Side-chain replacements in an antibody Fv modelled against a DUF2621 family protein

The starting design is an antibody Fv that sits on a helix and neighbouring loops of a DUF2621 family protein from an Omnitrophica bacterium. All structures and binding effects described here come from computation rather than experiment.

Target sequence: MTDPDRIPMKWEEETERKFNIVLEQIPALIRGVAETLVSKKAVRIVREDNRQLVEEKDMVAAFFSETPAGFRKDMIRSLEELGVDYKAYGFNAD

Starting design: VH: QVHLEESGGGLVKPGGSLRLSCVASGFTFSSYDMSWIRQAPGKGLEWLSYITSNNPYTSNADSMKGRFTISRDNARSSLYLQVHSLRVEDTAVYYCARISYSDGSGGHYIDHWGQGTLVTVSS VL: QSALTQPPSASGTPGQRVTISCSGSSSNVELVFVHWYQQLPGTAPKLLIYSDNKRPSGVPDRFSGSRSGTSASLAISGLRSEDEADYYCAALIYREVLAVFGTGTKVTVL

Numbering runs sequentially along each chain rather than by an antibody scheme. Binder residues are marked VH or VL, and unmarked residues belong to the target.

CDR-L3 supplies much of the initial interface. VL Leu92, VL Tyr94 and VL Val97 cover a nonpolar surface spanning Leu29 to Leu37, Pro68 and Phe71, while VL Arg95 pairs with Glu66. CDR-L1 lies along the helix, where VL Glu30 forms a salt bridge with Lys40, and the heavy chain meets the loop at Ala28 and Leu29. This design is the first running best.

Trial 1. VL Leu92 to Tyr is paired with VL Tyr94 to Lys. The leucine rests on Leu29, Ile30 and Val33; the tyrosine covers Val33, Ala34, Leu37 and Pro68 and hydrogen-bonds to the Glu66 backbone. The variant is predicted to bind more weakly. It has no reliable pose, but extra bulk and a charge may both suit this nonpolar surface poorly.

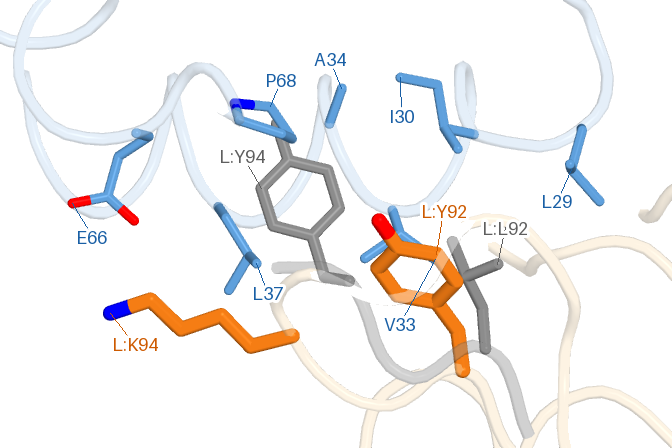
VL Leu92 to Tyr and VL Tyr94 to Lys are overlaid on the earlier pose near Leu29, Val33 and Pro68, with old side chains gray, new ones orange and target residues blue. Only one of the repeated predictions is pictured each time, with dashes for its possible hydrogen bonds; the description keeps to bonds found in a majority of the models.

Trial 2. VL Pro56, which has no stable target contact, becomes Ala, and VL Leu92, lying on Leu29, Ile30 and Val33, becomes Asn. These replacements are expected to hurt. The binder's placement is uncertain; a polar amide would plausibly be a poor partner for those aliphatic side chains.

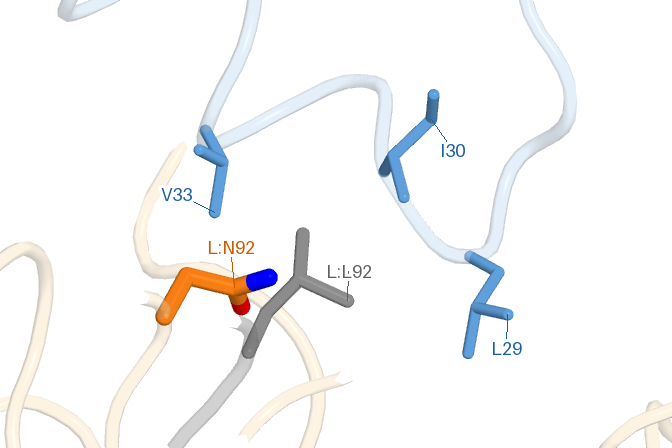
VL Leu92 to Asn is shown with Leu29, Ile30 and Val33.

Trial 3. The replacements are VL Arg95 to Glu and VL Leu98 to Thr. The arginine bonds to the Ser65 backbone and pairs with Glu66, while the leucine has no persistent contact. Tighter binding is predicted, and the variant becomes the running best. VL Glu95 only grazes Pro68 and Ala69, and VL Thr98 grazes Leu29, but the pose shifts. VH Asp33 gains a hydrogen bond to the Ala28 backbone, VH Trp47 meets Leu29 and VH Tyr50 meets Pro27, while CDR-L1 releases Thr36, Leu37 and Lys40. Closer seating of the heavy chain on the loop may outweigh the lost salt bridges.

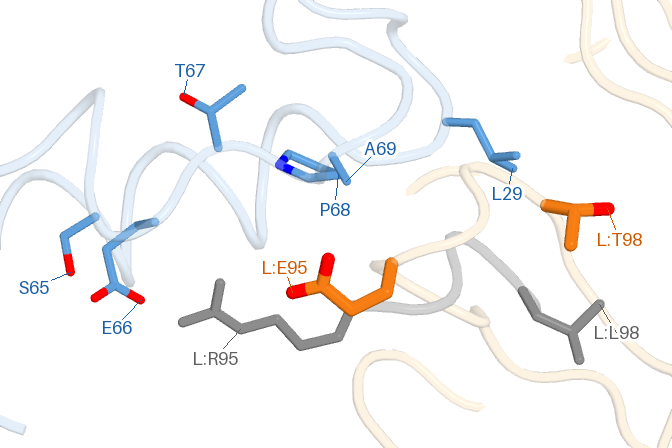
VL Arg95 to Glu and VL Leu98 to Thr appear with Leu29, Glu66, Pro68 and Ala69.

Trial 4. VH Gly106 to Arg accompanies VL Val29 to Lys, both at positions without lasting target contact. The model predicts much weaker binding and yields no dependable pose. Lost contacts cannot explain this, though an altered binder loop conformation might.

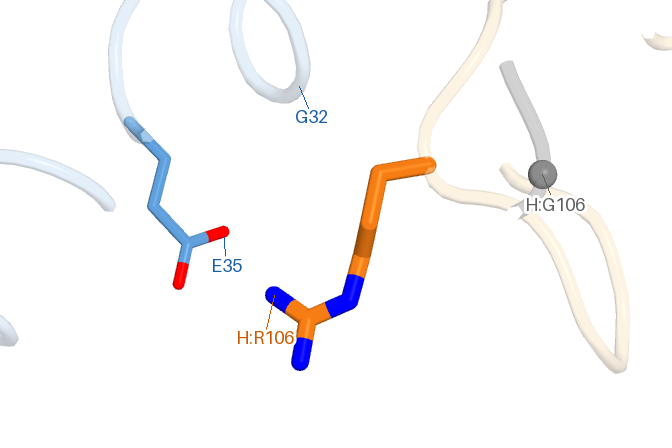
VH Gly106 to Arg is laid onto the earlier pose beside Gly32 and Glu35.

Trial 5. VH His108 changes to Lys and VL Ala99 to Val. The histidine hydrogen-bonds to the Ala28 backbone and lies against Ala28, Leu29 and Arg31; the alanine just reaches Leu29. The pair is expected to hurt greatly. No pose can be trusted, but a flexible lysine may fit the loop less well than a compact ring and would bring positive charge near Arg31.

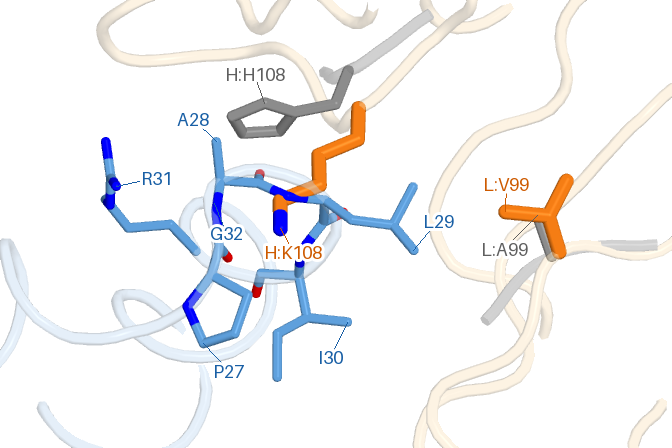
VH His108 to Lys and VL Ala99 to Val are superimposed on the earlier pose around Ala28, Leu29 and Arg31.

Trial 6. VH Tyr57, which rests on Phe71, becomes Phe, and the non-contacting VH Gly106 becomes Arg. This combination is expected to help and is carried forward. VH Phe57 keeps Phe71 and adds Pro27, nonpolar neighbours that suit a ring without a hydroxyl, while VH Arg106 lies against Gly32. Either could contribute. The arginine is evidently tolerated here, which casts suspicion on VL Val29 to Lys in trial 4.

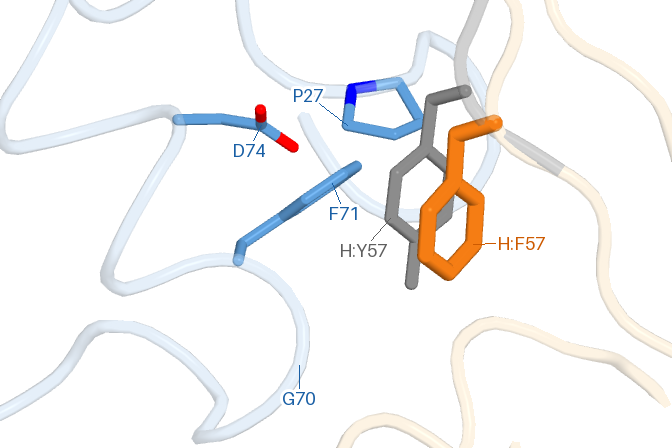
VH Tyr57 to Phe is drawn with Pro27, Gly70, Phe71 and Asp74.

Trial 7. Within CDR-L1, VL Val29 to Lys joins VL Val32 to Leu. Only the second valine touches the target, at Val33. Predicted binding is far weaker, with no settled pose. Both variants carrying VL Lys29 fare badly, so the original valine may support its loop, although crowding by VL Leu32 is also possible.

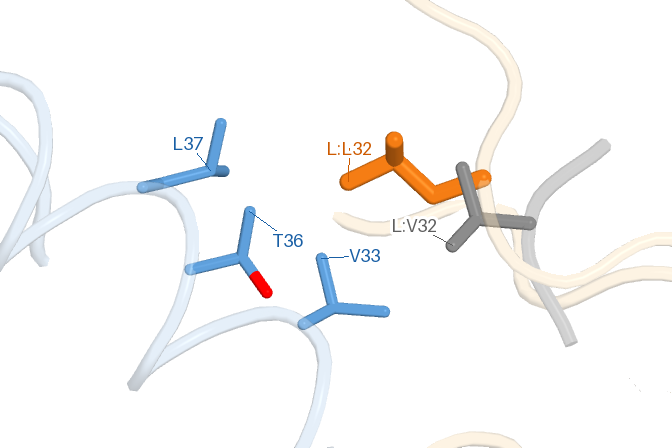
VL Val32 to Leu is shown beside Val33, Thr36 and Leu37.

Trial 8. VH Ser105 to Thr is combined with VH His108 to Lys. The serine has no regular contact, whereas the histidine touches Ala28 and Leu29 and bonds to the Ala28 backbone. The variant is predicted to bind much more weakly. Its pose is unresolved, and the resemblance to trial 5 points toward the shared lysine.

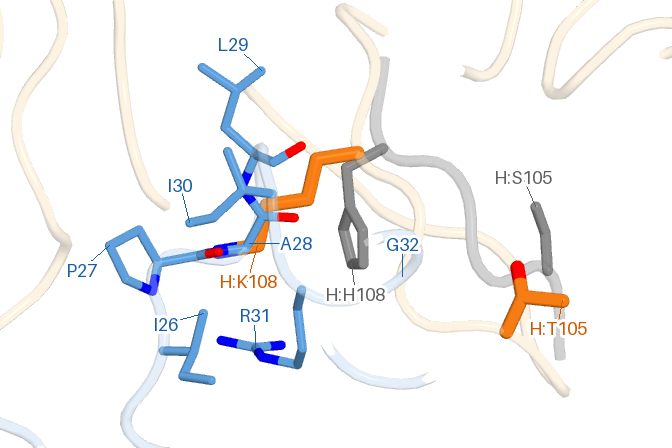
VH Ser105 to Thr and VH His108 to Lys are placed on the earlier pose near target residues Ile26 to Gly32.

Trial 9. VH Gly107, which makes no consistent contact, becomes Val, and VL Val97, set among Pro27, Ile30 and Pro68, becomes Ala. A large loss of affinity is predicted, and no convincing pose emerges. Alanine may underfill this nonpolar recess, and replacing glycine may restrict the CDR-H3 backbone.

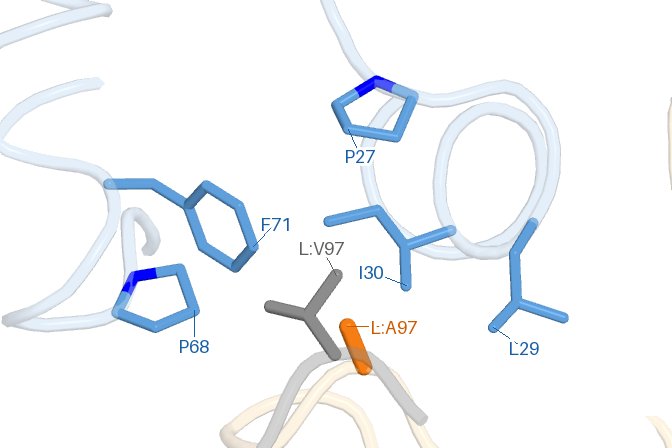
VL Val97 to Ala appears with Pro27, Ile30, Pro68 and Phe71.

Trial 10. VH Tyr101 to Asp is tested with VL Val97 to Leu. The tyrosine no longer holds a target contact, while the valine touches Pro27, Ile30 and Pro68. Together they are expected to hurt severely. Without a reliable pose, a poor leucine fit cannot be distinguished from a disturbed CDR-H3.

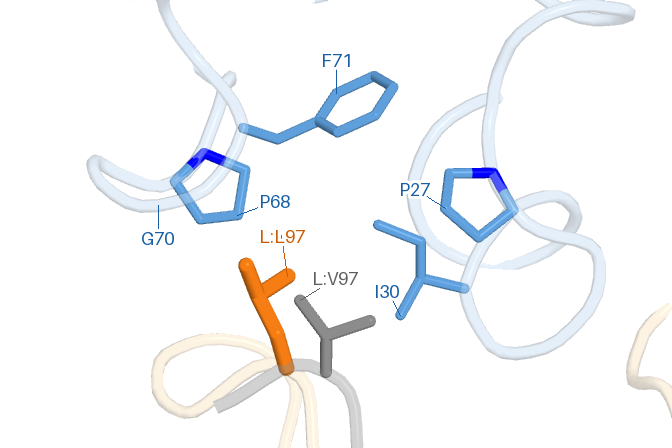
VL Val97 to Leu is drawn among Pro27, Ile30, Pro68 and Phe71.

Trial 11. VH Arg106, lying against Gly32, becomes Trp, and VL Leu92, touching Leu29 and Ile30, becomes Ile. The prediction is for much weaker binding, and the complex is poorly defined. Tryptophan may crowd the helix, or isoleucine's branching near the backbone may spoil the fit. Tyr, Asn and Ile at VL 92 all occur in poorer variants, suggesting a preference for leucine's shape as well as its nonpolar character.

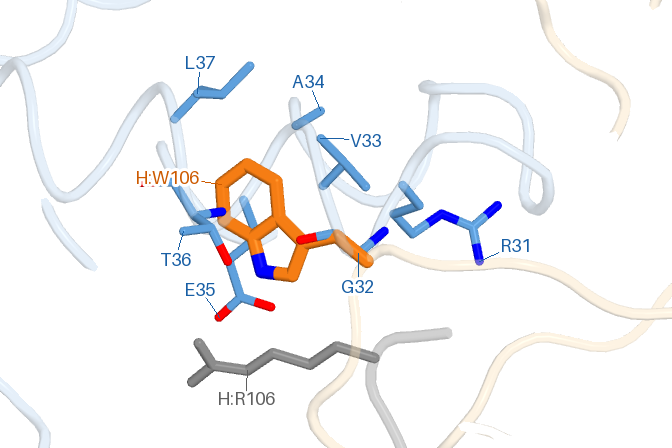
VH Arg106 to Trp is overlaid on the earlier pose alongside target residues Arg31 to Leu37.

Trial 12. VH Ile99 to His and VH Gly104 to Lys alter CDR-H3 positions that lack stable target contacts. The variant is predicted to bind more tightly and takes over as the running best. VH His99 merely brushes Leu29, and VH Lys104 makes no lasting contact, so the contacts leave the gain unexplained.

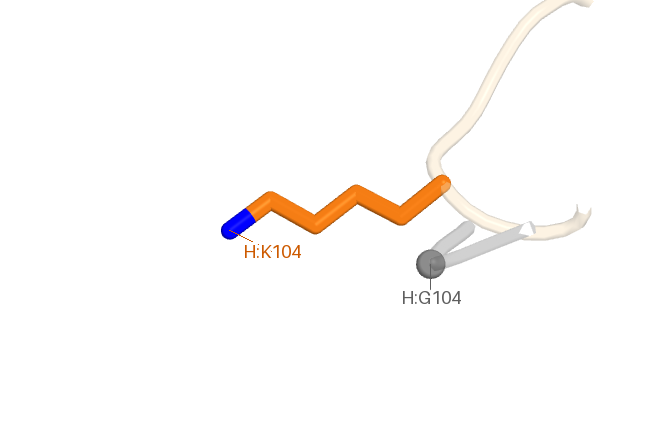
VH Gly104 to Lys is shown with no target residue near enough to be drawn.

Trial 13. The non-contacting VH Ser105 becomes Thr, and VL Val97, touching Pro27, Ile30, Pro68 and Gly70, becomes Ala. This is expected to hurt substantially. VH Thr105 remains out of contact, and VL Ala97 touches only Ile30 and Phe71. VH Tyr50 also loses Pro27, and VL Glu95 loses hydrogen bonds to the backbone of Ala69 and Gly70. As in trial 9, alanine seems too small to bridge the target loops, although the threonine may share the cost.

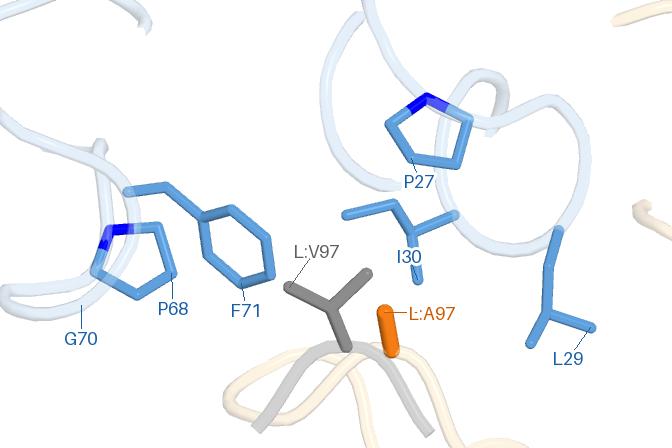
VL Val97 to Ala is shown with Pro27, Ile30, Pro68, Gly70 and Phe71.

Trial 14. VH Asp103 to Pro accompanies VH His108 to Lys. The aspartate holds no target contact, and the histidine rests on Ala28 and Leu29. Modelled binding weakens sharply, leaving no credible pose. Proline may distort CDR-H3, but VH Lys108 now fares badly with three different partners and is the likelier cause.

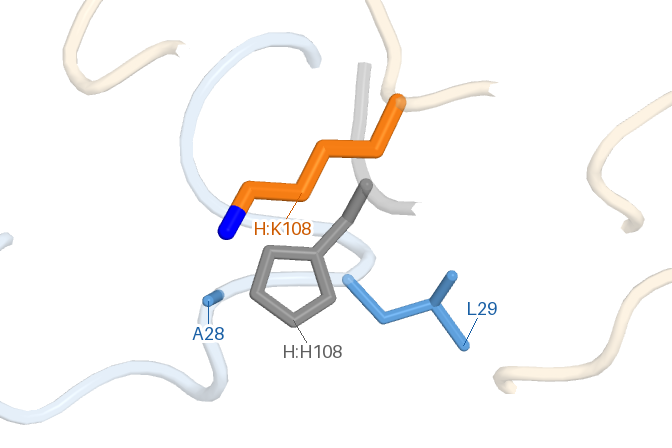
VH His108 to Lys appears next to Ala28 and Leu29.

Trial 15. VH Thr52, which touches Pro27, becomes Glu, and VL Ile93, without a regular contact, becomes Asp. The replacements are expected to help, and both enter the running best. VH Glu52 lies against Ala28 and forms a salt bridge with Arg31, while VL Asp93 skims Ile30. The pose shifts, bringing VH Trp47 onto Leu29, VH Tyr50 onto Ala28 and VH Ser105 onto Thr36. VH Tyr50 gives up Pro27 and a hydrogen bond to the Leu29 backbone, and VH Phe57 leaves Phe71. The new charge pair is a plausible source of the gain, though it is not tested alone.

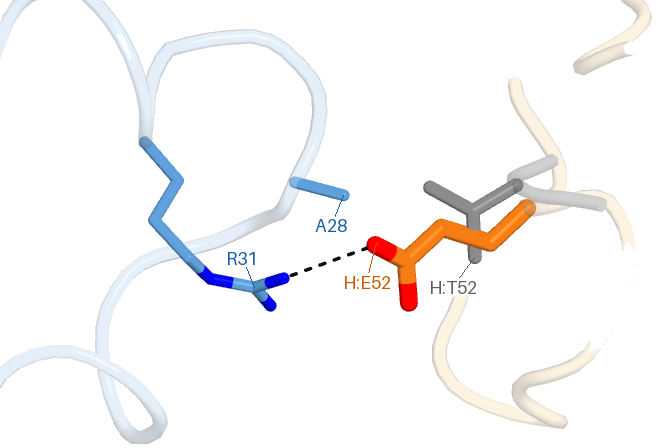
VH Thr52 to Glu is shown with Ala28 and Arg31, the old binder being laid onto the new pose.

Trial 16. VH Tyr50 to Val is paired with VH Lys104 to Leu. The tyrosine covers Ala28 and Leu29, and the lysine lightly touches Gly32 and Val33. Weaker binding is predicted. VH Val50 scarcely reaches Leu29, VH Leu104 grazes Gly32, and VH Ser105 leaves Thr36. Although VH Glu52 gains a hydrogen bond to the Ala28 backbone, this apparently does not replace the broad aromatic surface.

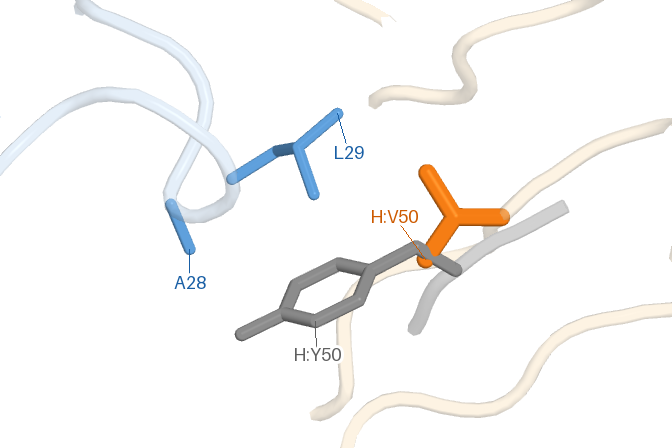
VH Tyr50 to Val is drawn beside Ala28 and Leu29.

Trial 17. VH Ser59, in slight contact with Pro27 and Leu29, becomes Leu, as does VL Val97, which sits among Pro27, Ile30, Pro68 and Phe71. The variant is predicted to bind more weakly. VH Leu59 settles on Pro27, while VL Leu97 trades Pro27 for Gly70. VH Tyr50 and VH Glu52 gain hydrogen bonds to the target backbone and VH His108 meets Leu29, but the packing gained by VH Trp47, VH Tyr50 and VH Ser105 in trial 15 is lost. The added bulk may unseat the loop; with trials 9, 10 and 13, this suggests valine is the best size tried at VL 97.

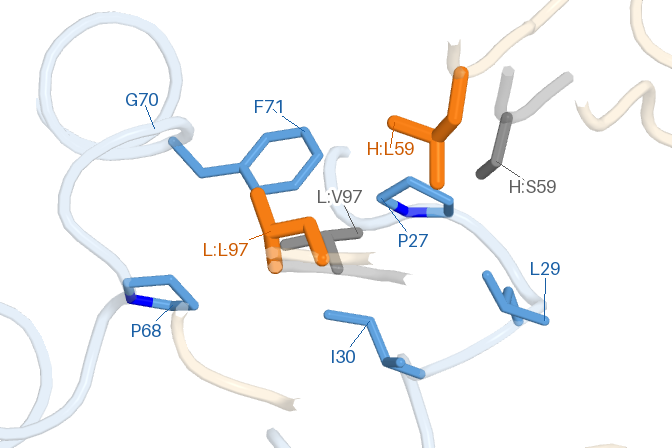
VH Ser59 to Leu and VL Val97 to Leu appear with Pro27, Leu29, Ile30, Pro68 and Phe71.

Trial 18. VL Tyr94 changes to Leu and VL Thr98 to Ser. The tyrosine spans Ile30, Val33, Ala34, Leu37 and Pro68 and bonds to the Glu66 backbone; the threonine grazes Leu29. The pair is expected to hurt greatly. VL Ser98 keeps that light contact, but VL Leu94 retains only Ile30 and Val33. VL Val97 loses Pro68, while VL Glu95 picks it up and the VH Ser105 backbone bonds to Thr36. Leucine, like lysine in trial 1, lacks the ring and hydroxyl that probably tie the helix to the adjacent surface.

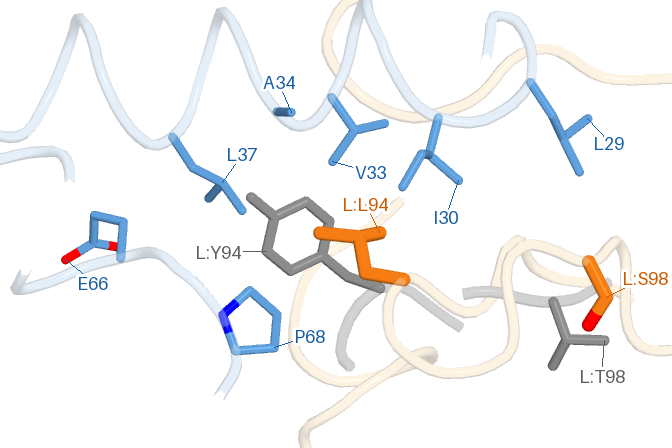
VL Tyr94 to Leu and VL Thr98 to Ser are shown with Leu29, Ile30, Val33, Leu37, Glu66 and Pro68.

The best design overall comes from trial 15 and combines the replacements of trials 3, 6, 12 and 15. It has a confidently modelled interface and is predicted to bind far more tightly than the starting design.

Final design: VH: QVHLEESGGGLVKPGGSLRLSCVASGFTFSSYDMSWIRQAPGKGLEWLSYIESNNPFTSNADSMKGRFTISRDNARSSLYLQVHSLRVEDTAVYYCARHSYSDKSRGHYIDHWGQGTLVTVSS VL: QSALTQPPSASGTPGQRVTISCSGSSSNVELVFVHWYQQLPGTAPKLLIYSDNKRPSGVPDRFSGSRSGTSASLAISGLRSEDEADYYCAALDYEEVTAVFGTGTKVTVL

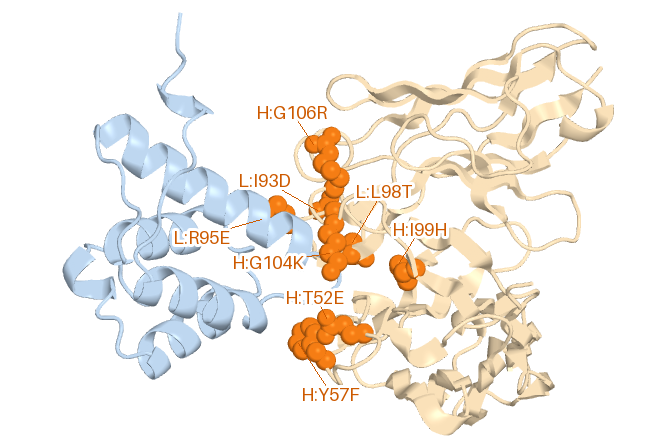
The final complex shows the target in pale blue, the binder in pale orange and side chains differing from the start as orange spheres.

For this target, the predictions favor closely fitted nonpolar side chains with a few polar anchors. CDR-L3 carries the core: tyrosine at VL 94 spans the helix and Pro68 and bonds to the Glu66 backbone, valine at VL 97 fits among Pro27, Ile30, Pro68 and Phe71, and leucine at VL 92 meets Leu29. Aromatic VH Trp47 and VH Tyr50 cover Leu29, and the acidic VH Glu52 complements Arg31. Along the helix, VL Leu31 and VL Val32 touch Val33, and VH Ser105 touches Thr36. The initial salt bridges to Lys40 and Glu66 appear dispensable.

The predictions disfavor shrinking VH Tyr50, replacing VL Leu92 or VL Tyr94, resizing VL Val97, and placing lysine at VH 108 or VL 29. Because every trial pairs its replacements, these preferences are inferences, strongest where the same result recurs with different partners.